# Designing a minibinder for a Rhodobacterales carrier domain

The target is a carrier domain-containing protein from Rhodobacterales.

Target sequence: MSNNSSPTQKLENELLDIVADETMVERALLKPDARLEDLDIASADFVLVLLAIEEKYGIYIPVDNEISTIETVQDLLTLATQKIAEEKTE

Starting binder: SFIRRYRYRLSPELAIRLVRLLARESGARELEMRFRRGRLRAVLFTPDGRVFRMVFKFEGDEADVRLSAGEEDLEEFARLFRREVEEVLRRLQ

Co-folded model of the target and the binder:
């Protein structure tokens, strides 16, 4: 089996590009430990960011406990990458 | 499946009206909607906690529409969507 690079870093960069595009937050401010609240990303913006991610990757991110625990950029990246990986395995 | 795809003759203005109609007909408590870069993205939150999501990608006078919802809710959402969009389009003819 070839273990070609589809590195997590590349996917995370793509996700951050989506976030910046949808929220108009400068890309450089989207550091892993940055809180979404501190970046002025309102709940309405966050929902639309998730929709953009869902559209691009053909996935669905349920609105439930997992969404309520997202406070930082890293939390969002972790959830999104997890959902994308789940689509591939199931 | 969590996704349904359609293509309809919809301008951005007509799609916005359709989304507002869907919000009313679904009894949505909250509607979030944004038009950017040739796409209308909308999310409906119903009183019973379901979330209905739509993306309209406009190409000329037509739009590709992507609906998404929880697997057990998608069929209901798709039926509502098809009913309302077809009624809207029928009235224009």
């Amino acid at each position: 089996m070839s273990n070609n690079s589809s590195p997590t870093q590349k996917l995370e960069n793509e996700l951050l590009d989506i976030v910046a595009d949808e929220t108009m937050v400068e890309r450089a401010l989207l550091k892993p430990d940055a809180r979404l609240e501190d970046l002025d990303i309102a709940s309405a913006d966050f929902v639309l960011v998730l929709l953009a991610i869902e559209e691009k990757y053909g996935i669905y991110i349920p609105v439930d406990n997992e969404i309520s625990t997202i406070e930082t950029v890293q939390d969002l990246l972790t959830l999104a990458t997890q959902k994308i990986a789940e689509e591939k395995t199931e | 499946s969590f996704i349904r795809r359609y293509r309809y003759r919809l301008s951005p203005e007509l799609a916005i009206r359709l989304v507002r109609l869907l919000a009313r007909e679904s009894g949505a408590r909250e509607l979030e909607m944004r038009f950017r870069r040739g796409r209308l993205r909308a999310v409906l939150f119903t009183p019973d906690g379901r979330v209905f999501r739509m993306v309209f990608k406009f190409e000329g006078d037509e739009a590709d529409v992507r609906l998404s919802a929880g697997e057990e809710d998608l069929e209901e959402f798709a039926r509502l969507f098809r009913r309302e969009v077809e009624e809207v389009l029928r009235r224009l003819q």

All structures and binding effects described here are computed predictions, not measurements.

## Round 1: Ser68Met

The binder's Ser68, on strand 5, rests against the target's Tyr60. Does Ser68Met make a weaker or stronger partner?

Weaker, the prediction says. The variant cannot be placed reliably on the target, leaving no contacts to explain why. The starting design remains the parent, the best design so far.

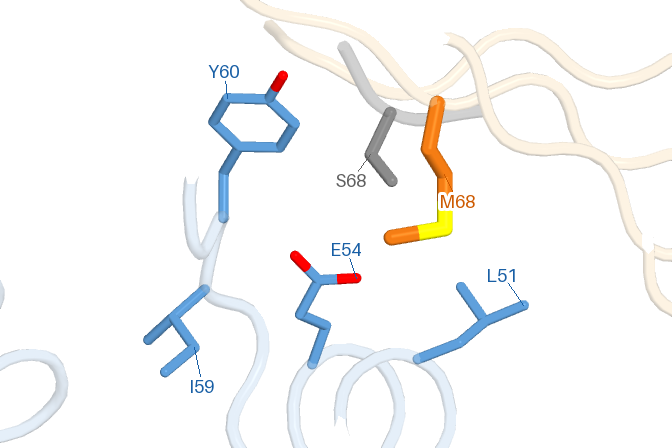
Ser68Met near target Leu51, Glu54, Ile59 and Tyr60, with the old side chain gray, the new one orange and target residues blue. The close-ups each come from a single predicted structure, whose polar contacts are dashed; the discussion ignores those that don't recur across predictions.

## Round 2: Glu32Val

On binder strand 2, Glu32 touches the target's Ala44. Would you rate Glu32Val positive, negative or null for affinity?

Positive, by prediction. Valine keeps that contact and adds target Leu48. An uncharged side chain probably suits this hydrophobic patch better than a carboxylate. This variant becomes the parent.

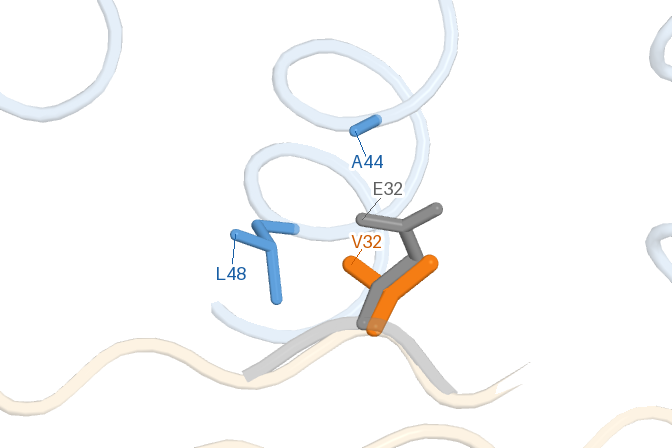
Glu32Val with target Ala44 and Leu48.

## Round 3: Arg37Asp

Arg37, in a binder loop, forms a salt bridge with target Asp21. Is Arg37Asp an upgrade?

No, it is a predicted downgrade. Aspartate finds no lasting contact, and reversing the charge likely turns attraction into repulsion. Binder Arg36 gains a salt bridge to target Glu22 but loses its hydrogen bond to Asp21's backbone, while binder Arg53 and Arg66 loosen on target Glu54. The parent stays.

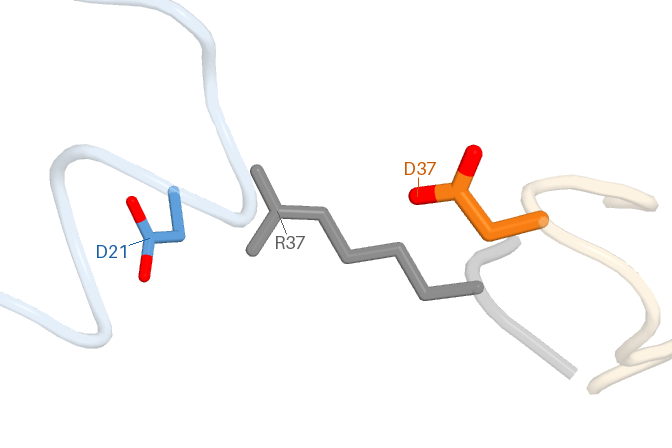
Arg37Asp with target Asp21.

## Round 4: Arg41Leu/Val55Arg

Arg41, on binder strand 3, pairs with target Glu22 and Glu55 and lies against Leu51 and Ala52. Binder Val55, on strand 4, touches target Leu51 and Glu55. Is it true that Arg41Leu/Val55Arg would impair recognition?

True, and the predicted damage is large. No dependable bound arrangement emerges. Leucine cannot make salt bridges, and arginine may crowd the valine's space, but we cannot separate their effects. Both are dropped.

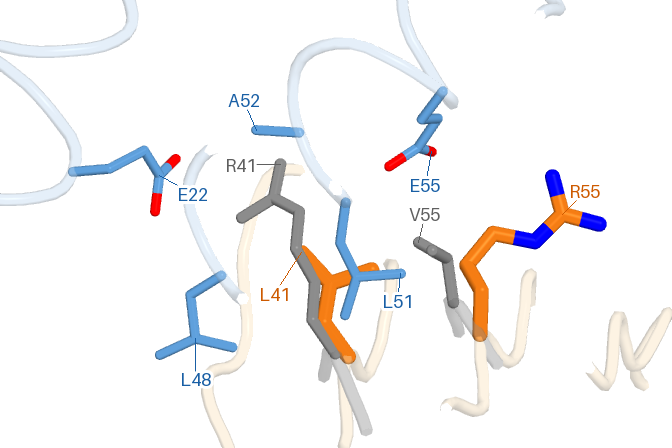
Arg41Leu/Val55Arg with target Glu22, Leu48, Leu51, Ala52 and Glu55.

## Round 5: Arg53Lys/Gly70Glu

Arg53, on binder strand 4, lies against target Leu51, Glu54, Tyr60 and Val63. It forms a salt bridge with Glu54 and hydrogen bonds with Tyr60 and the Ile61 backbone. Binder Gly70, in a loop, hydrogen-bonds to Tyr60 through its backbone. Is Arg53Lys/Gly70Glu likely to gain or lose affinity?

It is predicted to gain a great deal. Lysine gives up Val63 and the Tyr60 hydrogen bond but retains the rest. Glu70 keeps the backbone bond and also leans on Tyr60. The slimmer lysine may fit better, or replacing glycine may steady the loop; this round cannot apportion credit. The new parent carries both mutations.

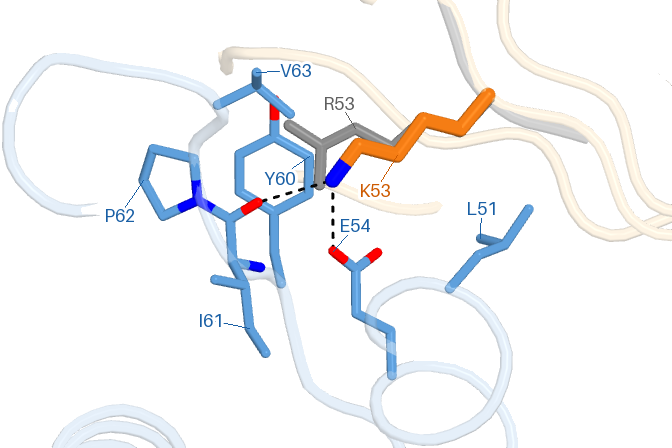
Arg53Lys with target Leu51, Glu54, Tyr60, Ile61, Pro62 and Val63.

## Round 6: Ser68Met/Arg90Glu

Binder Ser68 touches target Tyr60, while Arg90, on binder helix 2, has no lasting target contact. Does Ser68Met/Arg90Glu cost us anything?

No, predicted binding holds. Met68 stays on Tyr60, and Glu90 stays out of contact. Binder Phe2 and Phe45 pick up target Ile59 and Val63, respectively, while binder Arg66 lets go of target Glu54. These shifts may cancel. We keep the parent.

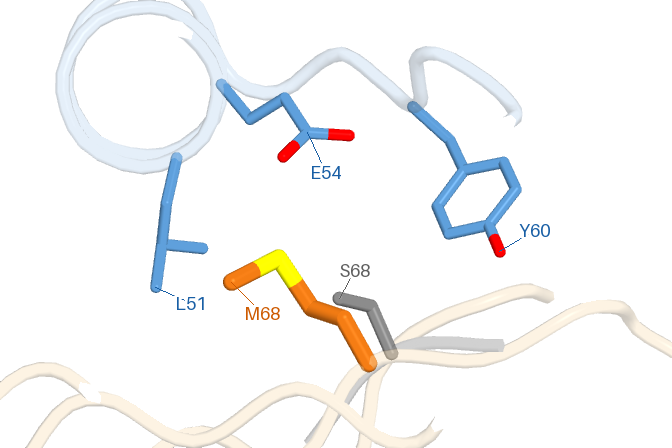
Ser68Met with target Leu51, Glu54 and Tyr60.

## Round 7: Arg66Met/Ser68Met

Arg66, on binder strand 5, touches target Glu54 and Glu55, forms a salt bridge with Glu54, and hydrogen-bonds to the Glu54 and Ile59 backbones. Binder Ser68 sits on target Tyr60. Is Arg66Met/Ser68Met a weaker or stronger partner?

Neither, the prediction suggests. Met66 retains only Glu55, while Met68 touches Glu54 and Tyr60. Either packing compensates, or Arg66's polar bonds contribute little. Neither mutation is kept.

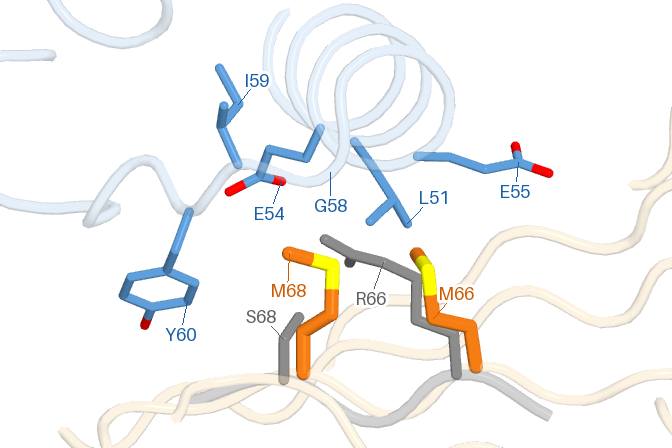
Arg66Met/Ser68Met with target Leu51, Glu54, Glu55, Gly58, Ile59 and Tyr60.

## Round 8: Arg91Glu

Arg91, on binder helix 2, makes no persistent target contact. Is Arg91Glu positive, negative or null?

Null for predicted affinity. Glutamate makes no persistent contact either, so the charge reversal is probably too remote to matter. The parent stands.

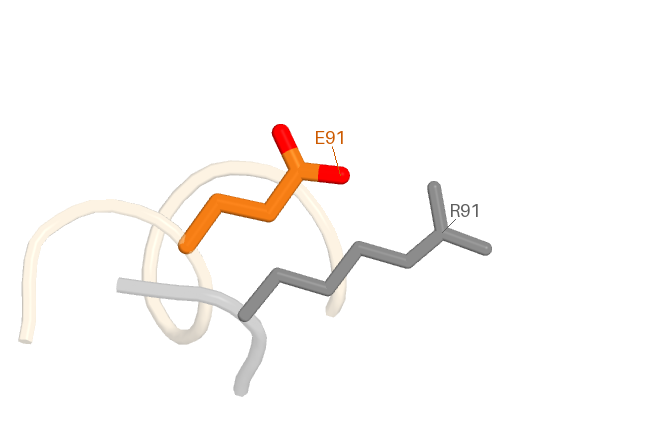
Arg91Glu, with no target residue close enough to draw.

## Round 9: Ala69Glu

Ala69, in a binder loop, only grazes target Tyr60. Does Ala69Glu improve on the parent?

No, predicted binding falls sharply. Glu69 still just brushes Tyr60. Binder Ser68 trades its Tyr60 packing for a hydrogen bond to target Glu54, and binder Glu70 gains one to Tyr60. These shifts hardly explain so large a loss, though a long, charged side chain may disturb the loop. Alanine stays.

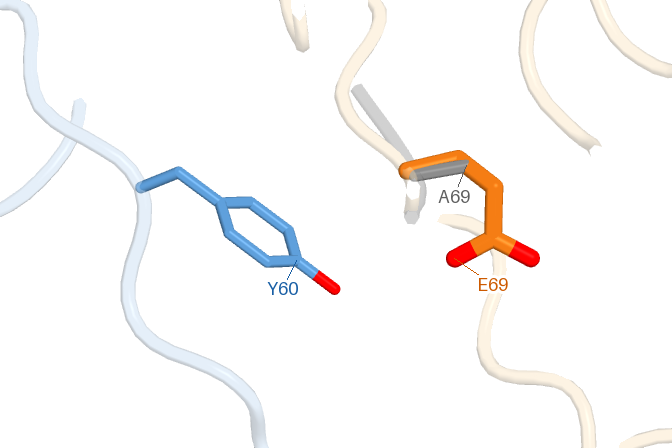
Ala69Glu with target Tyr60.

## Round 10: Ser68Met

Binder Ser68 still rests on target Tyr60. Would Ser68Met alone impair recognition by the current parent?

No, predicted recognition stays steady. Met68 touches target Leu51 and Tyr60, and binder Phe2 reaches Ile59. Binder Arg66 exchanges its Glu54 contacts for a hydrogen bond to the target's Glu55 backbone. The contrast with round 1 suggests that a mutation's effect depends on its parent. Serine stays.

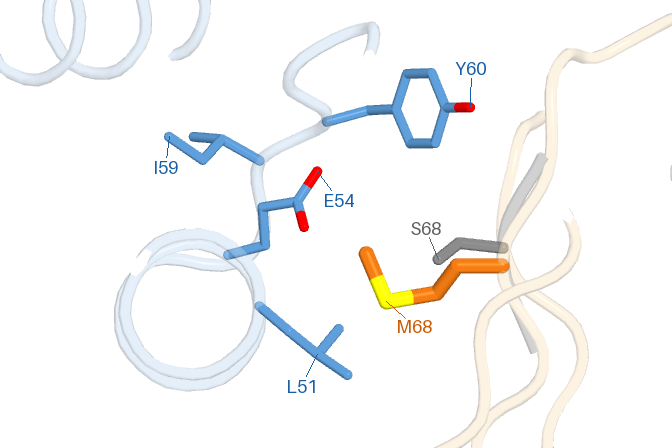
Ser68Met with target Leu51, Glu54, Ile59 and Tyr60.

## Round 11: Arg34Lys

Arg34, on binder strand 2, pairs with target Asp45 and lies against Leu48. Should Arg34Lys gain or lose affinity?

Neither is expected. Lysine keeps Leu48 and swaps the salt bridge for a hydrogen bond to the target's Glu22 backbone, apparently an even trade. The parent is unchanged.

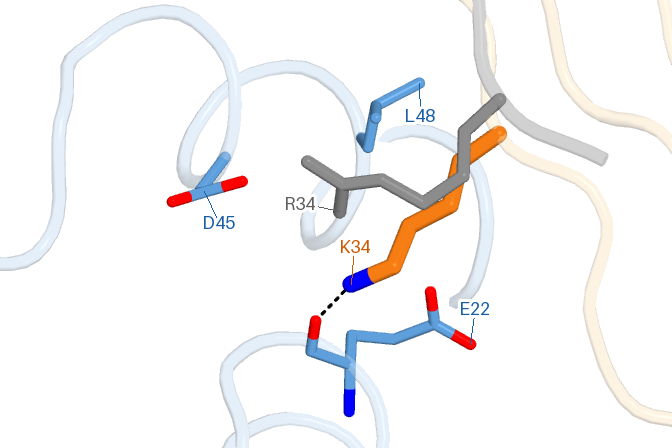
Arg34Lys with target Glu22, Asp45 and Leu48.

## Round 12: Phe2Trp

Phe2, in a loop at the binder's start, contacts target Tyr60. Is there a price for Phe2Trp?

None is predicted, nor any gain. The larger ring spreads over target Gly58, Ile59 and Tyr60, but binder Arg66 loses its packing and salt bridge with Glu54, perhaps offsetting the added surface. Phenylalanine stays.

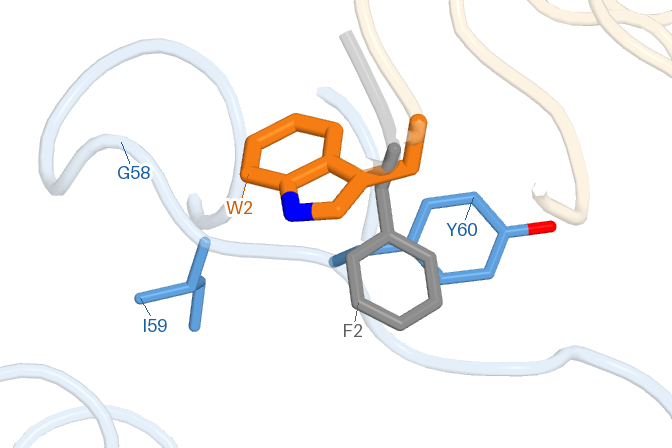
Phe2Trp with target Gly58, Ile59 and Tyr60.

## Round 13: Arg37Lys/Glu70Ser

Binder Arg37 pairs with target Asp21, and binder Glu70 meets target Tyr60 through packing and a backbone hydrogen bond. Does Arg37Lys/Glu70Ser bind more weakly or more strongly?

About the same, by prediction. Lys37 preserves the salt bridge, supporting the idea that positive charge matters there. Ser70 keeps only the backbone bond, and binder Arg66 loses its salt bridge to target Glu54. Glutamate therefore seems dispensable at position 70. The parent remains.

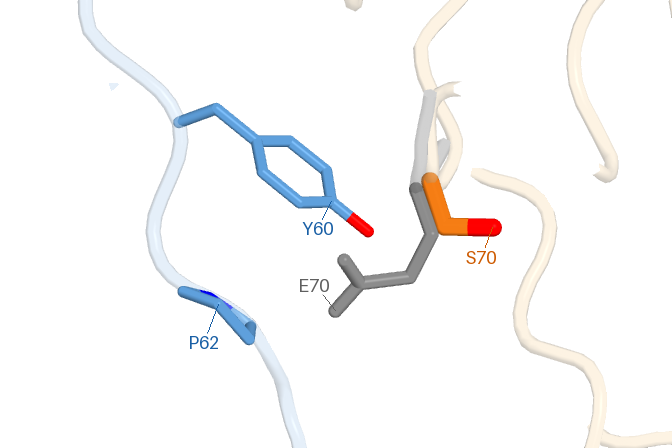
Glu70Ser with target Tyr60 and Pro62.

## Round 14: Val32Ala

Binder Val32 touches target Ala44 and Leu48. How would you rate Val32Ala: positive, negative or null?

Null is the predicted effect. Alanine reaches both residues, although binder Arg66 loses its salt bridge to target Glu54. Round 2's gain may thus owe more to removing glutamate than to valine's shape. Valine stays.

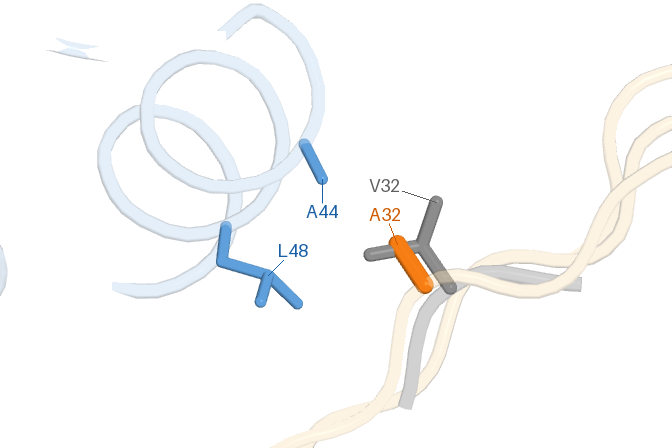
Val32Ala with target Ala44 and Leu48.

## Round 15: Arg34Lys/Ala69Lys

Binder Arg34 contacts target Asp45 and Leu48, and binder Ala69 skims target Tyr60. Is Arg34Lys/Ala69Lys an upgrade?

No, it is a steep predicted downgrade. Lys34 keeps only Leu48, while Lys69 grazes target Tyr60 and Asp64. Since Arg34Lys alone was neutral, suspicion falls on Ala69Lys. With both charges faring badly at position 69, size may be the problem, though the contacts do not show it. Both mutations are dropped.

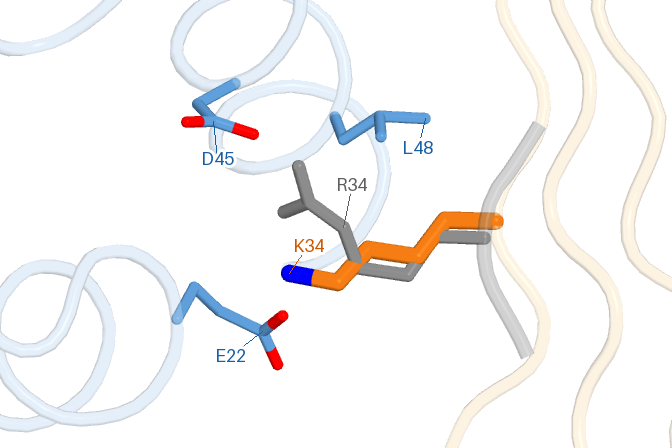
Arg34Lys with target Glu22, Asp45 and Leu48.

## Round 16: Glu76Asp

Glu76, on binder helix 2, has no sustained contact with the target. Is it true that Glu76Asp would impair recognition?

Not true; recognition is expected to hold. Aspartate preserves the charge and also stays clear of the target, so probably little changes. We retain the parent.

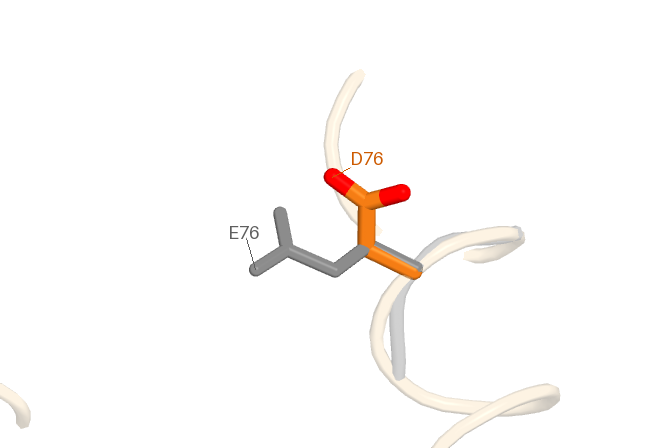
Glu76Asp, with no target residue near enough to show.

## Round 17: Arg34His/Arg39Phe

Binder Arg34 pairs with target Asp45 and touches Leu48. Arg39, on binder strand 3, lies against target Glu55 and forms a salt bridge with it. Will Arg34His/Arg39Phe gain or lose affinity?

It is predicted to lose. His34 keeps only Leu48, Phe39 scarcely reaches Glu55, and binder Arg41 also loses its salt bridge to Glu55. Removing positive charge from opposite an acidic surface is the likely cause, though neither mutation is isolated. The parent stays.

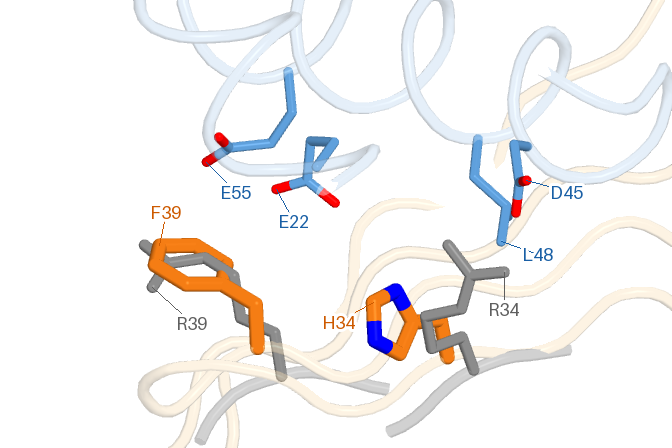
Arg34His/Arg39Phe with target Glu22, Asp45, Leu48 and Glu55.

## What this target wants

The best design is the round 5 variant, Glu32Val/Arg53Lys/Gly70Glu. It is predicted to bind far better than the start, with a confidently modelled interface.

Final binder: SFIRRYRYRLSPELAIRLVRLLARESGARELVMRFRRGRLRAVLFTPDGRVFKMVFKFEGDEADVRLSAEEEDLEEFARLFRREVEEVLRRLQ

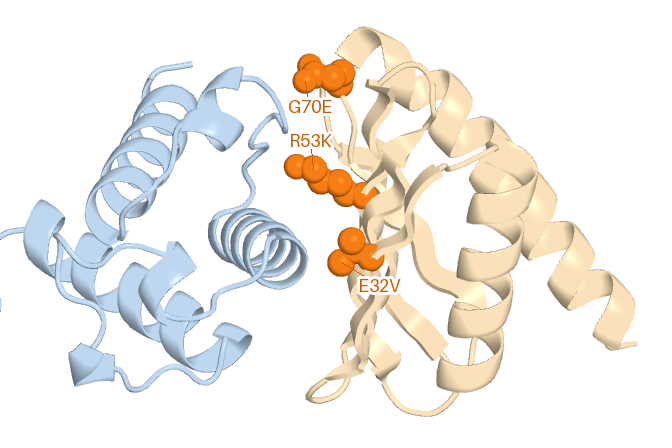
The final complex, with the target pale blue, the binder pale orange and side chains that differ from the start as orange spheres.

The predictions favor a binder sheet with a hydrophobic center and a positive rim. Binder Val32, Val43, Phe45, Val51 and Val55 cover the target's Ala44, Val47, Leu48, Leu51 and Val63, with valine or alanine preferred over glutamate at position 32. Binder arginines 34, 36, 37, 39 and 41 meet target Asp21, Glu22, Asp45 and Glu55, and lysine is tolerated at 34 or 37.

Around target Glu54 and Tyr60, they favor binder Lys53 together with Glu70, though serine appears to serve at 70. Binder Phe2, Arg66 and Ser68 complete this patch, where extra hydrophobic contact brings no predicted gain. Neither do the mutations tried on helix 2.

The predictions argue against an acid at binder position 37, a long charged residue in place of Ala69, and the pairs Arg41Leu/Val55Arg and Arg34His/Arg39Phe, both of which remove salt bridges to this acidic target.